Interviewer: The target is small ribosomal subunit protein bS6 from Nitrospirota: MNIYENVVILNASLPDEEINSSVSKITDIIINAGGEVIAAEMWGRRKLSYEIQKQNKGFYAMLIFKAPPPTVKKLEDFYKVLDSVIKYMVIKLDPKQVKHLEKPQTSEAEAAPPQTSETEPAPPQTGEAEPAPMEA

The starting nanobody, numbered sequentially along its chain, is: EVQLVESGGGLVQPGGSLRLSCTTSTSLFRLLPMGWYRQAPGKQRELVASISIAGSTNYADSMKGRFTISRDNARNTVFLEMNNLTTEDTAVYYCNAYQRRSRRYAEDYWGQGTQVTVSS

In silico complex, binder last:
């Protein structure tokens, strides 16, 4: 069992319902391979640093999951045939990075209303929209 | 946007039990950490229980094995089973979903709340 970070960029012109369906299918692959999702971040629609497949925006989703190593190939093979996926990157996290993920403090807060960062949440670094060469 | 609907509240005698339910509008329910909070009159809202994406649970110390949080991902539902209730458990109970939008930003979604009243 290894810990992986999976960033996927989906076609932002699709309705939210189809985007959510694609994320659900990705989740199914992880679970069916004997894995489990540990964390999820829905970064939302972001401008791409350059046009990919005639798109200048993408919907970014990030999943952190624990799974057997063969799971990564299954995911990447799925991404290569799914029309809604523009780009993807899967990297293995080392044990030090996993330690930081083990500590959600859910009992600490008076549950606050939705927190927004100051005025502009720091966008995912779209200038690094070149994670490893991805097949679109 | 995540919409949450609580049910199962009501009037119960001390020592009684209730099961609260919370359903969500999103097909991505299984990718959301969920929780129950409560607010008694004149008090701050406090955590009762939370459950992670992976199913790990956390409880406030004062709930000491009387309450159980669970989730049913197939039905997009989170539950709170409350046993051995006392008048101190009287509050409005709120369902919570927590959605991270970046490394530094997350949104909380809240239901409208369901009243639990424990009195003889």
């Amino acid at each position: 069992m290894n810990i992986y970070e999976n960033v996927v960029i989906l076609n932002a012109s699709l309705p939210d319902e189809e985007i959510n369906s694609s994320v659900s299918k990705i989740t199914d692959i992880i679970i069916n391979a004997g894995g489990e999702v540990i964390a999820a971040e829905m970064w939302g629609r972001r401008k791409l640093s350059y046009e990919i497949q005639k798109q200048n925006k993408g919907f970014y989703a990030m999943l952190i999951f624990k799974a057997p190593p063969p799971t990564v190939k299954k995911l990447e093979d799925f991404y290569k045939v799914l029309d809604s996926v523009i780009k993807y990157m899967v990297i293995k996290l080392d044990p030090k990075q996993v330690k930081h993920l083990e500590k959600p403090q859910t009992s600490e807060a008076e549950a606050a209303p939705p927190q927004t960062s100051e005025t502009e949440p720091a966008p995912p670094q779209t200038g690094e929209a070149e994670p490893a060469p991805m097949e679109a | 946007e995540v919409q949450l609907v609580e049910s199962g509240g009501g009037l119960v005698q001390p020592g009684g039990s209730l099961r609260l339910s919370c359903t969500t509008s999103t097909s991505l329910f299984r990718l959301l950490p969920m929780g129950w909070y409560r607010q008694a009159p004149g008090k701050q809202r406090e955590l009762v229980a939370s459950i992670s994406i992976a199913g790990s649970t956390n409880y406030a110390d004062s709930m000491k094995g009387r309450f159980t949080i669970s989730r049913d991902n197939a039905r997009n539902t989170v539950f709170l089973e409350m046993n051995n209730l006392t008048t101190e458990d009287t509050a409005v109970y709120y369902c919570n979903a927590y959605q991270r939008r970046s490394r530094r930003y997350a949104e909380d979604y809240w239901g409208q709340g369901t009243q639990v009243t424990v009195s003889s």

Designer: Every structure here is predicted, and every verdict on binding is computed from those structures rather than measured.

Interviewer: The first trial makes R100T and R101K in the nanobody's CDR3. What do these arginines touch?

Designer: Arg100 packs and forms a salt bridge with target Glu41, and its backbone hydrogen-bonds to that of target Met42. Arg101 only grazes the target. The variant underperforms badly in silico against its parent, the best design so far, and has no reliable pose. Threonine cannot supply the salt bridge, which may matter, though either mutation could contribute.

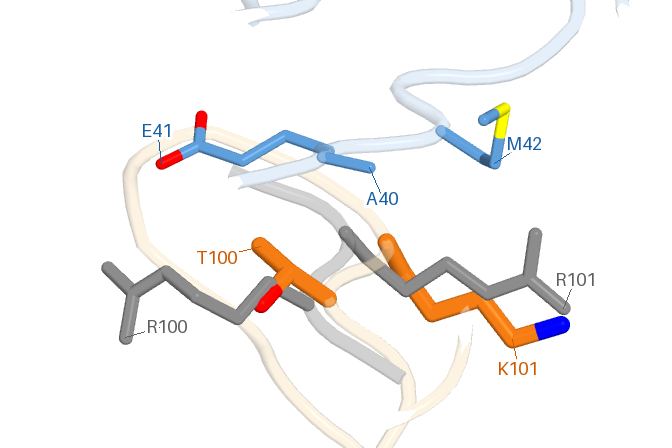
R100T and R101K overlaid on the parent's pose by target Glu41 and Met42, with old side chains gray, new ones orange and target residues blue. The close-ups each come from a single predicted structure, whose polar contacts are dashed; the text follows the consensus of the predictions, so the two can differ.

Interviewer: What about L31I with R100L?

Designer: Leu31, in CDR1, rests on target Val37, Ala40 and Leu63, while Arg100 pairs with target Glu41. This comes out far behind in the prediction, with no dependable placement. Isoleucine branches closer to the backbone and may fit that hydrophobic patch poorly, while leucine at 100 removes the charge.

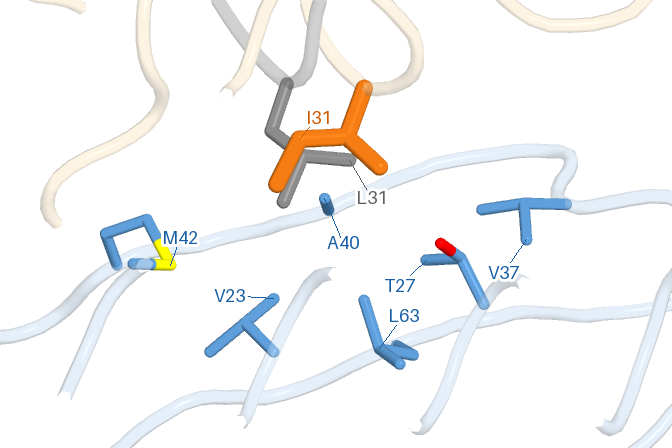
L31I near target Val37, Ala40 and Leu63.

Interviewer: And L31N with Y105D?

Designer: Leu31 covers that same patch, and CDR3's Tyr105 just brushes target Thr116. The variant is expected to be a much weaker binder, and its position is uncertain. Burying a polar amide against hydrocarbon is a plausible cost, although Y105D is not tested separately.

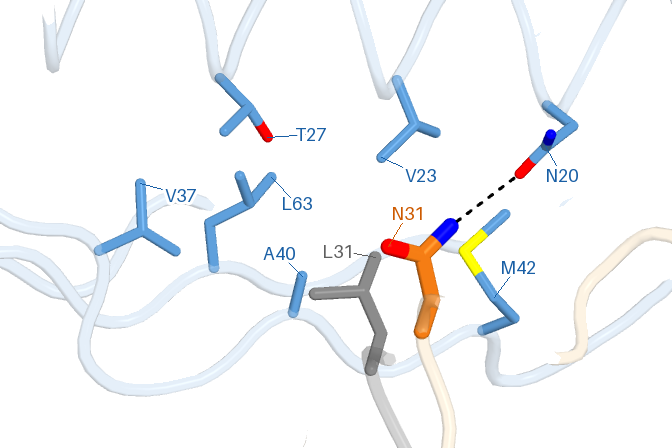
L31N beside target Val37, Ala40 and Leu63.

Interviewer: What do R30L and R103K replace?

Designer: CDR1's Arg30 works along a target helix, hydrogen-bonding to Ser24, packing on Thr27 and forming a salt bridge with Asp28. CDR3's Arg103 pairs with target Glu5. The prediction puts this variant far behind, without a trustworthy pose. Lysine keeps a positive charge, but leucine can make none of Arg30's polar side-chain bonds, so R30L is the likelier cause.

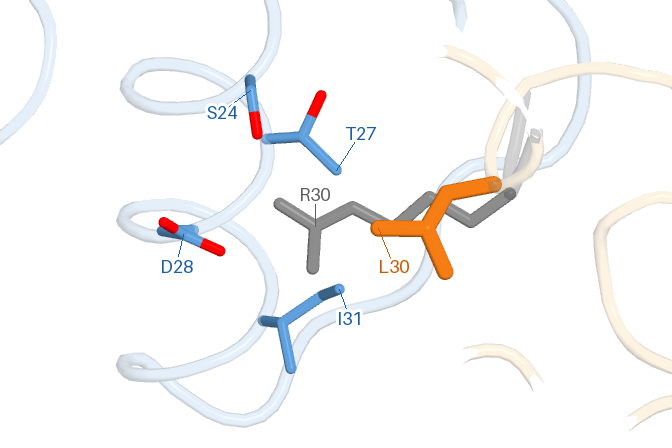
R30L overlaid on the parent's pose by target Ser24, Thr27 and Asp28.

Interviewer: How do L31K and S102D fare?

Designer: Leu31 has its hydrophobic contacts, and CDR3's Ser102 lightly touches target Glu41, Trp43 and Ala122. The pair underperforms heavily in silico, and no clear binding arrangement emerges. Lysine would bring charge into a nonpolar patch, and aspartate could repel target Glu41.

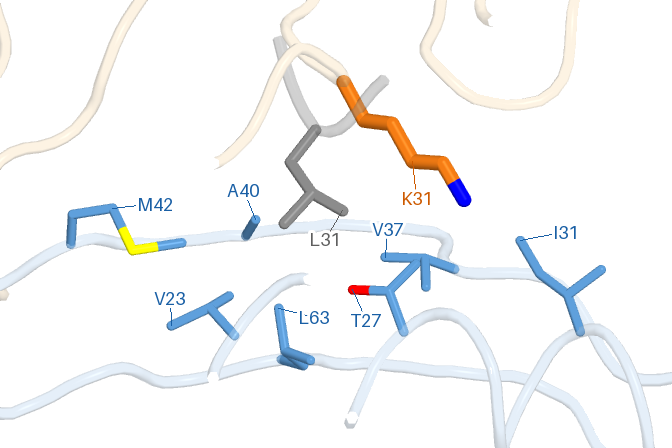
L31K overlaid on the parent's pose by target Val37, Ala40 and Leu63.

Interviewer: What does S102N do alone?

Designer: It replaces that same lightly touching serine and comes out behind in the prediction. Asn102 still skims target Glu41 and Trp43, but the pose shifts and the nanobody's Leu28 loses its packing on target Ser24. The local contacts do not explain the drop well.

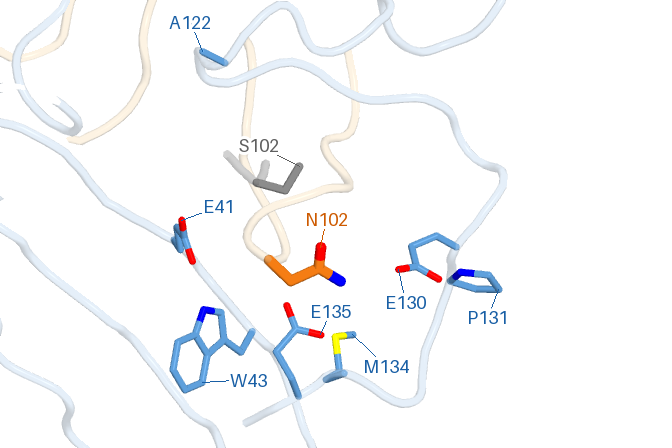
S102N near target Glu41 and Trp43.

Interviewer: Next come S27I and S50A.

Designer: Ser27, in CDR1, grazes target Asn20, and Ser50, in CDR2, has no consistent contact. This variant outperforms the parent in silico, so both mutations carry forward. The pose shifts and Ile27 packs on target Asn20, while Ala50 stays clear. A larger nonpolar side chain probably covers the helix better, though this trial cannot divide the credit.

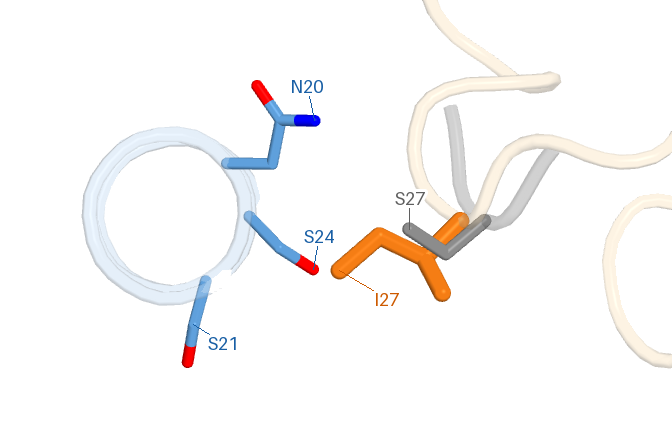
S27I beside target Asn20, Ser21 and Ser24.

Interviewer: And L28G with A50N?

Designer: CDR1's Leu28 lies against target Asn20, Val23 and Ser24, and Ala50 has no lasting contact. A much weaker binder is expected, with no convincing pose. Glycine removes the packing side chain and may loosen the loop, while asparagine's share is unknown.

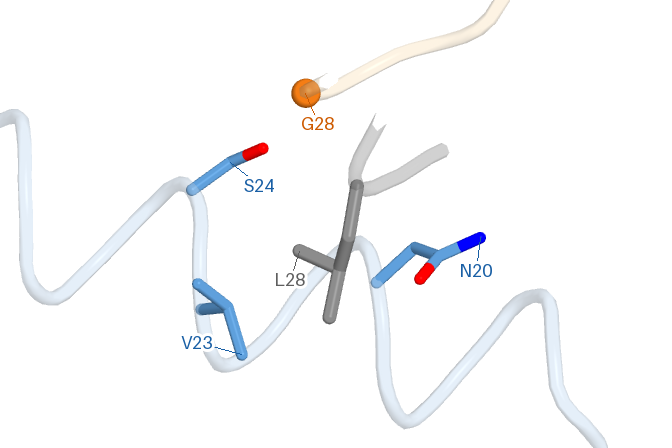
L28G near target Asn20, Val23 and Ser24.

Interviewer: What happens with A54P and Y98E?

Designer: CDR2's Ala54 brushes target Glu36 and Val37, and CDR3's Tyr98 packs on target Lys103. The pair comes out ahead in the prediction and becomes the parent. In a shifted pose, Pro54 packs on target Ile38, while Glu98 holds no regular contact. Proline may stiffen the loop and offer a nonpolar face to that strand, but neither mutation is isolated.

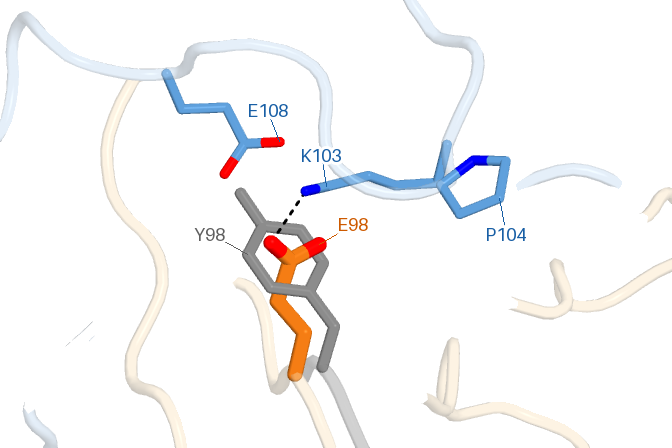
Y98E near target Lys103, Pro104 and Glu108.

Interviewer: Suppose R30T accompanies E98Y.

Designer: Arg30 keeps its helix contacts and now also packs on target Ile31, whereas Glu98 holds nothing steadily. In silico, the variant underperforms by a wide margin. The pose moves, Thr30 merely grazes target Thr27, and Tyr98 finds no stable partner. Threonine seems too short to replace arginine, and it lacks the charge, though the return to tyrosine may cost something too.

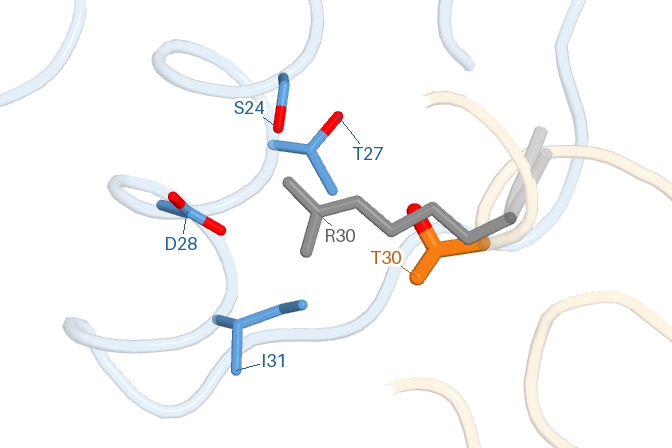
R30T by target Ser24, Thr27, Asp28 and Ile31.

Interviewer: How about A50S with R100L?

Designer: Ala50 now lightly touches target Pro104. Arg100 packs on target Glu41 and keeps its backbone bond to target Met42, without a salt bridge in this parent. The variant lands far behind in the prediction and cannot be placed reliably. Since earlier parents dock with Ser50, suspicion falls on R100L. Arginine's length and shape may matter as well as its charge.

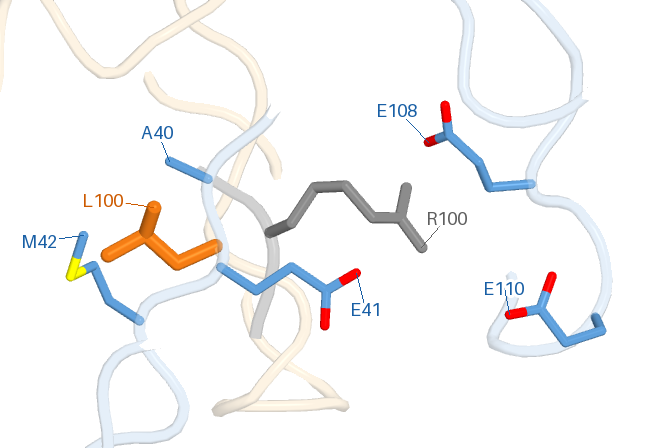
R100L overlaid on the parent's pose by target Glu41 and Met42.

Interviewer: What about L28G and R30N together?

Designer: Both original residues grip the target helix, Leu28 around Val23 and Arg30 from Ser24 to Ile31. The result is expected to be a far weaker binder, with an unresolved pose. Glycine offers no side chain to pack, and asparagine is short and neutral, so much of that grip probably disappears.

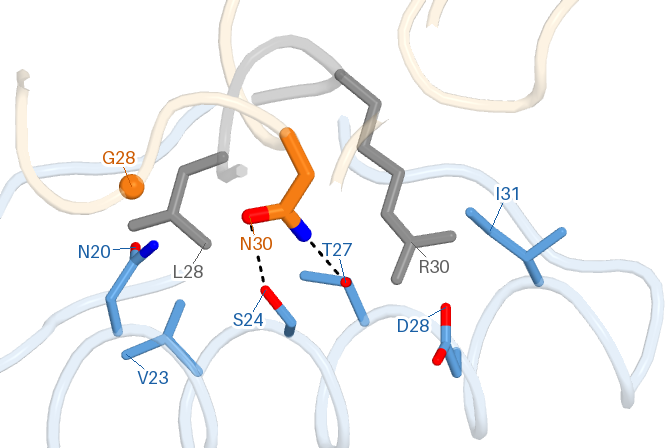
L28G and R30N along target Asn20, Val23, Ser24 and Asp28.

Interviewer: What does the reversal I27S show?

Designer: Ile27 currently packs on target Asn20 and Ser21. Restoring serine underperforms in silico. Ser27 only skims the helix, and the pose shifts, bringing the nanobody's Asn58 against target Thr106. This isolates position 27 and supports a benefit from isoleucine, probably through its packing.

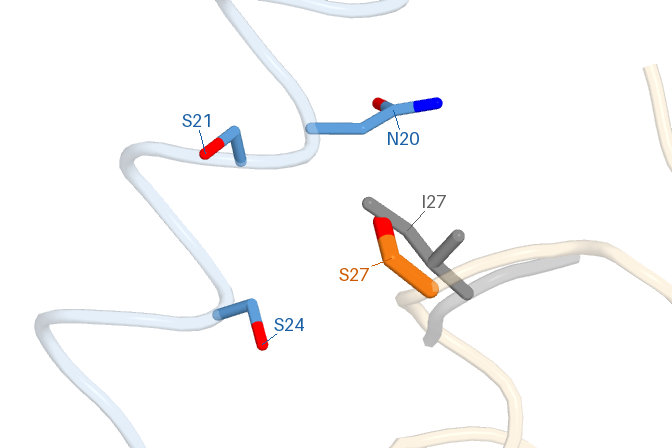
I27S beside target Asn20, Ser21 and Ser24.

Interviewer: And Y109G?

Designer: Tyr109, in CDR3, makes no sustained target contact. The variant comes out far behind in the prediction. Gly109 makes none either, but the pose shifts. CDR2 gains contacts with target Glu36, Glu102 and Pro104, while the nanobody's Gln99 and Arg100 lose their hold on target Glu41 and Met42. Tyrosine may support the CDR3 shape that presents those residues.

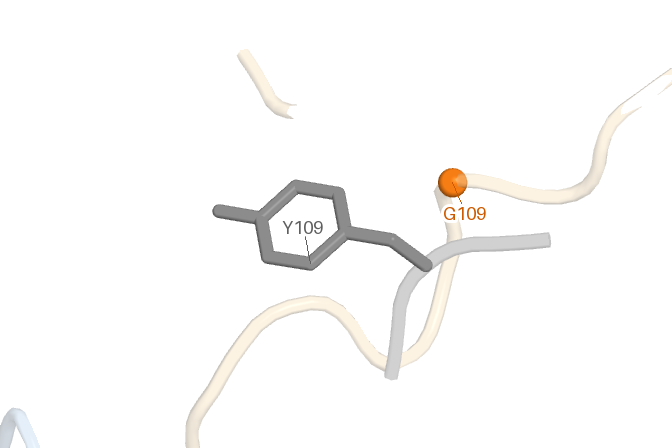
Y109G, with the parent overlaid on the variant's pose and no target residue close enough to draw.

Interviewer: What about its neighbor, with D108Y?

Designer: Asp108 also lacks a consistent contact. This variant is expected to be a stronger binder and becomes the parent. Tyr108 hydrogen-bonds to the backbone of target Ala109. As the pose adjusts, the nanobody's Ser52 packs on target Pro104, and its Ser56 and Asn58 bond to the backbones of target Glu102 and Gln105. Tyrosine's reach probably helps, as may removing a negative charge near a glutamate-rich tail.

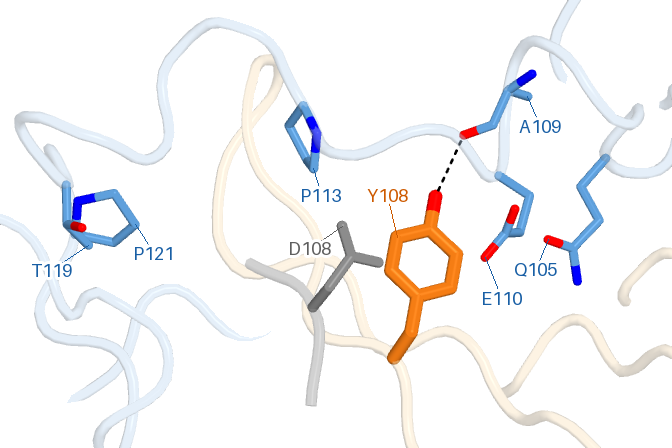
D108Y near target Gln105, Ala109 and Glu110.

Interviewer: How do L28I and R104G compare?

Designer: Leu28 still packs on target Asn20, Val23 and Ser24, and CDR3's Arg104 has no regular partner. The pair underperforms severely in silico, leaving no credible pose. Isoleucine's branching may suit the helix poorly, or glycine may make CDR3 too flexible.

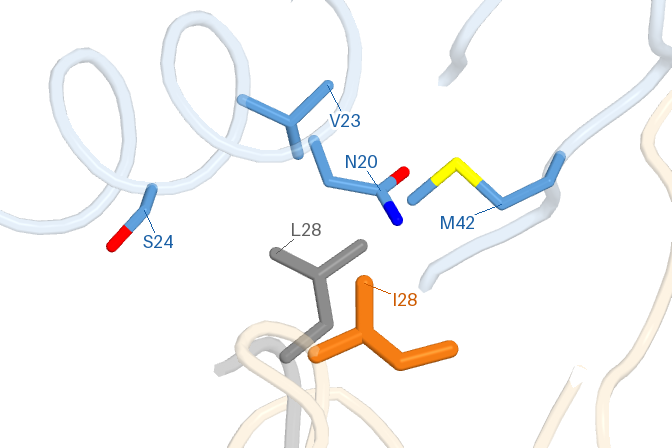
L28I overlaid on the parent's pose by target Asn20, Val23 and Ser24.

Interviewer: And L31F with E98D?

Designer: Leu31 remains on target Val37, Ala40 and Leu63, and Glu98 brushes target Gln105. The prediction places this far behind, with no secure docking. Phenylalanine is hydrophobic but may be too bulky here, though the shorter acid at 98 could contribute.

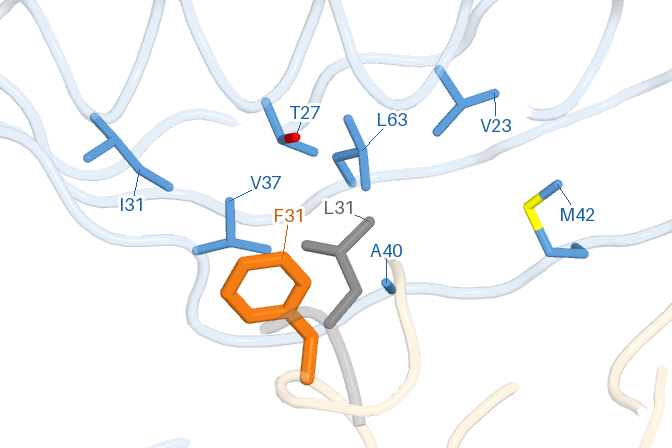
L31F near target Val37, Ala40 and Leu63.

Interviewer: Which design is best overall?

Designer: The one carrying S27I, S50A, A54P, Y98E and D108Y. It far outperforms the start in silico and has a confidently predicted interface. Its sequence is: EVQLVESGGGLVQPGGSLRLSCTTSTILFRLLPMGWYRQAPGKQRELVAAISIPGSTNYADSMKGRFTISRDNARNTVFLEMNNLTTEDTAVYYCNAEQRRSRRYAEYYWGQGTQVTVSS

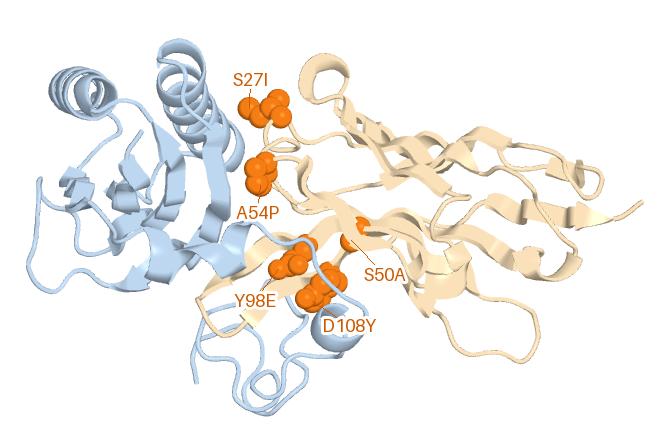
The final complex, with the target pale blue, the nanobody pale orange and side chains that differ from the start as orange spheres.

Interviewer: So what does this target want from a binder?

Designer: The predictions favor nonpolar Ile27 and Leu28 against the target helix, long, positive Arg30 reaching target Asp28, and Leu31 on the hydrophobic patch. Along the target's strands, they favor Ile53 and Pro54 packing near Ile38, and Gln99 and Arg100 holding Glu41 and Met42, with the nanobody's Arg103 pairing with target Glu5. Tyr108 and the polar CDR2 residues add hydrogen bonds to the target's tail, which may be flexible, so those details deserve caution.

The predictions disfavor every variant that replaces Leu28, Arg30, Leu31 or Arg100, even conservatively, although each of those trials changes another residue too. They also argue against asparagine at 102 and glycine at 109, where a side chain can matter without touching the target.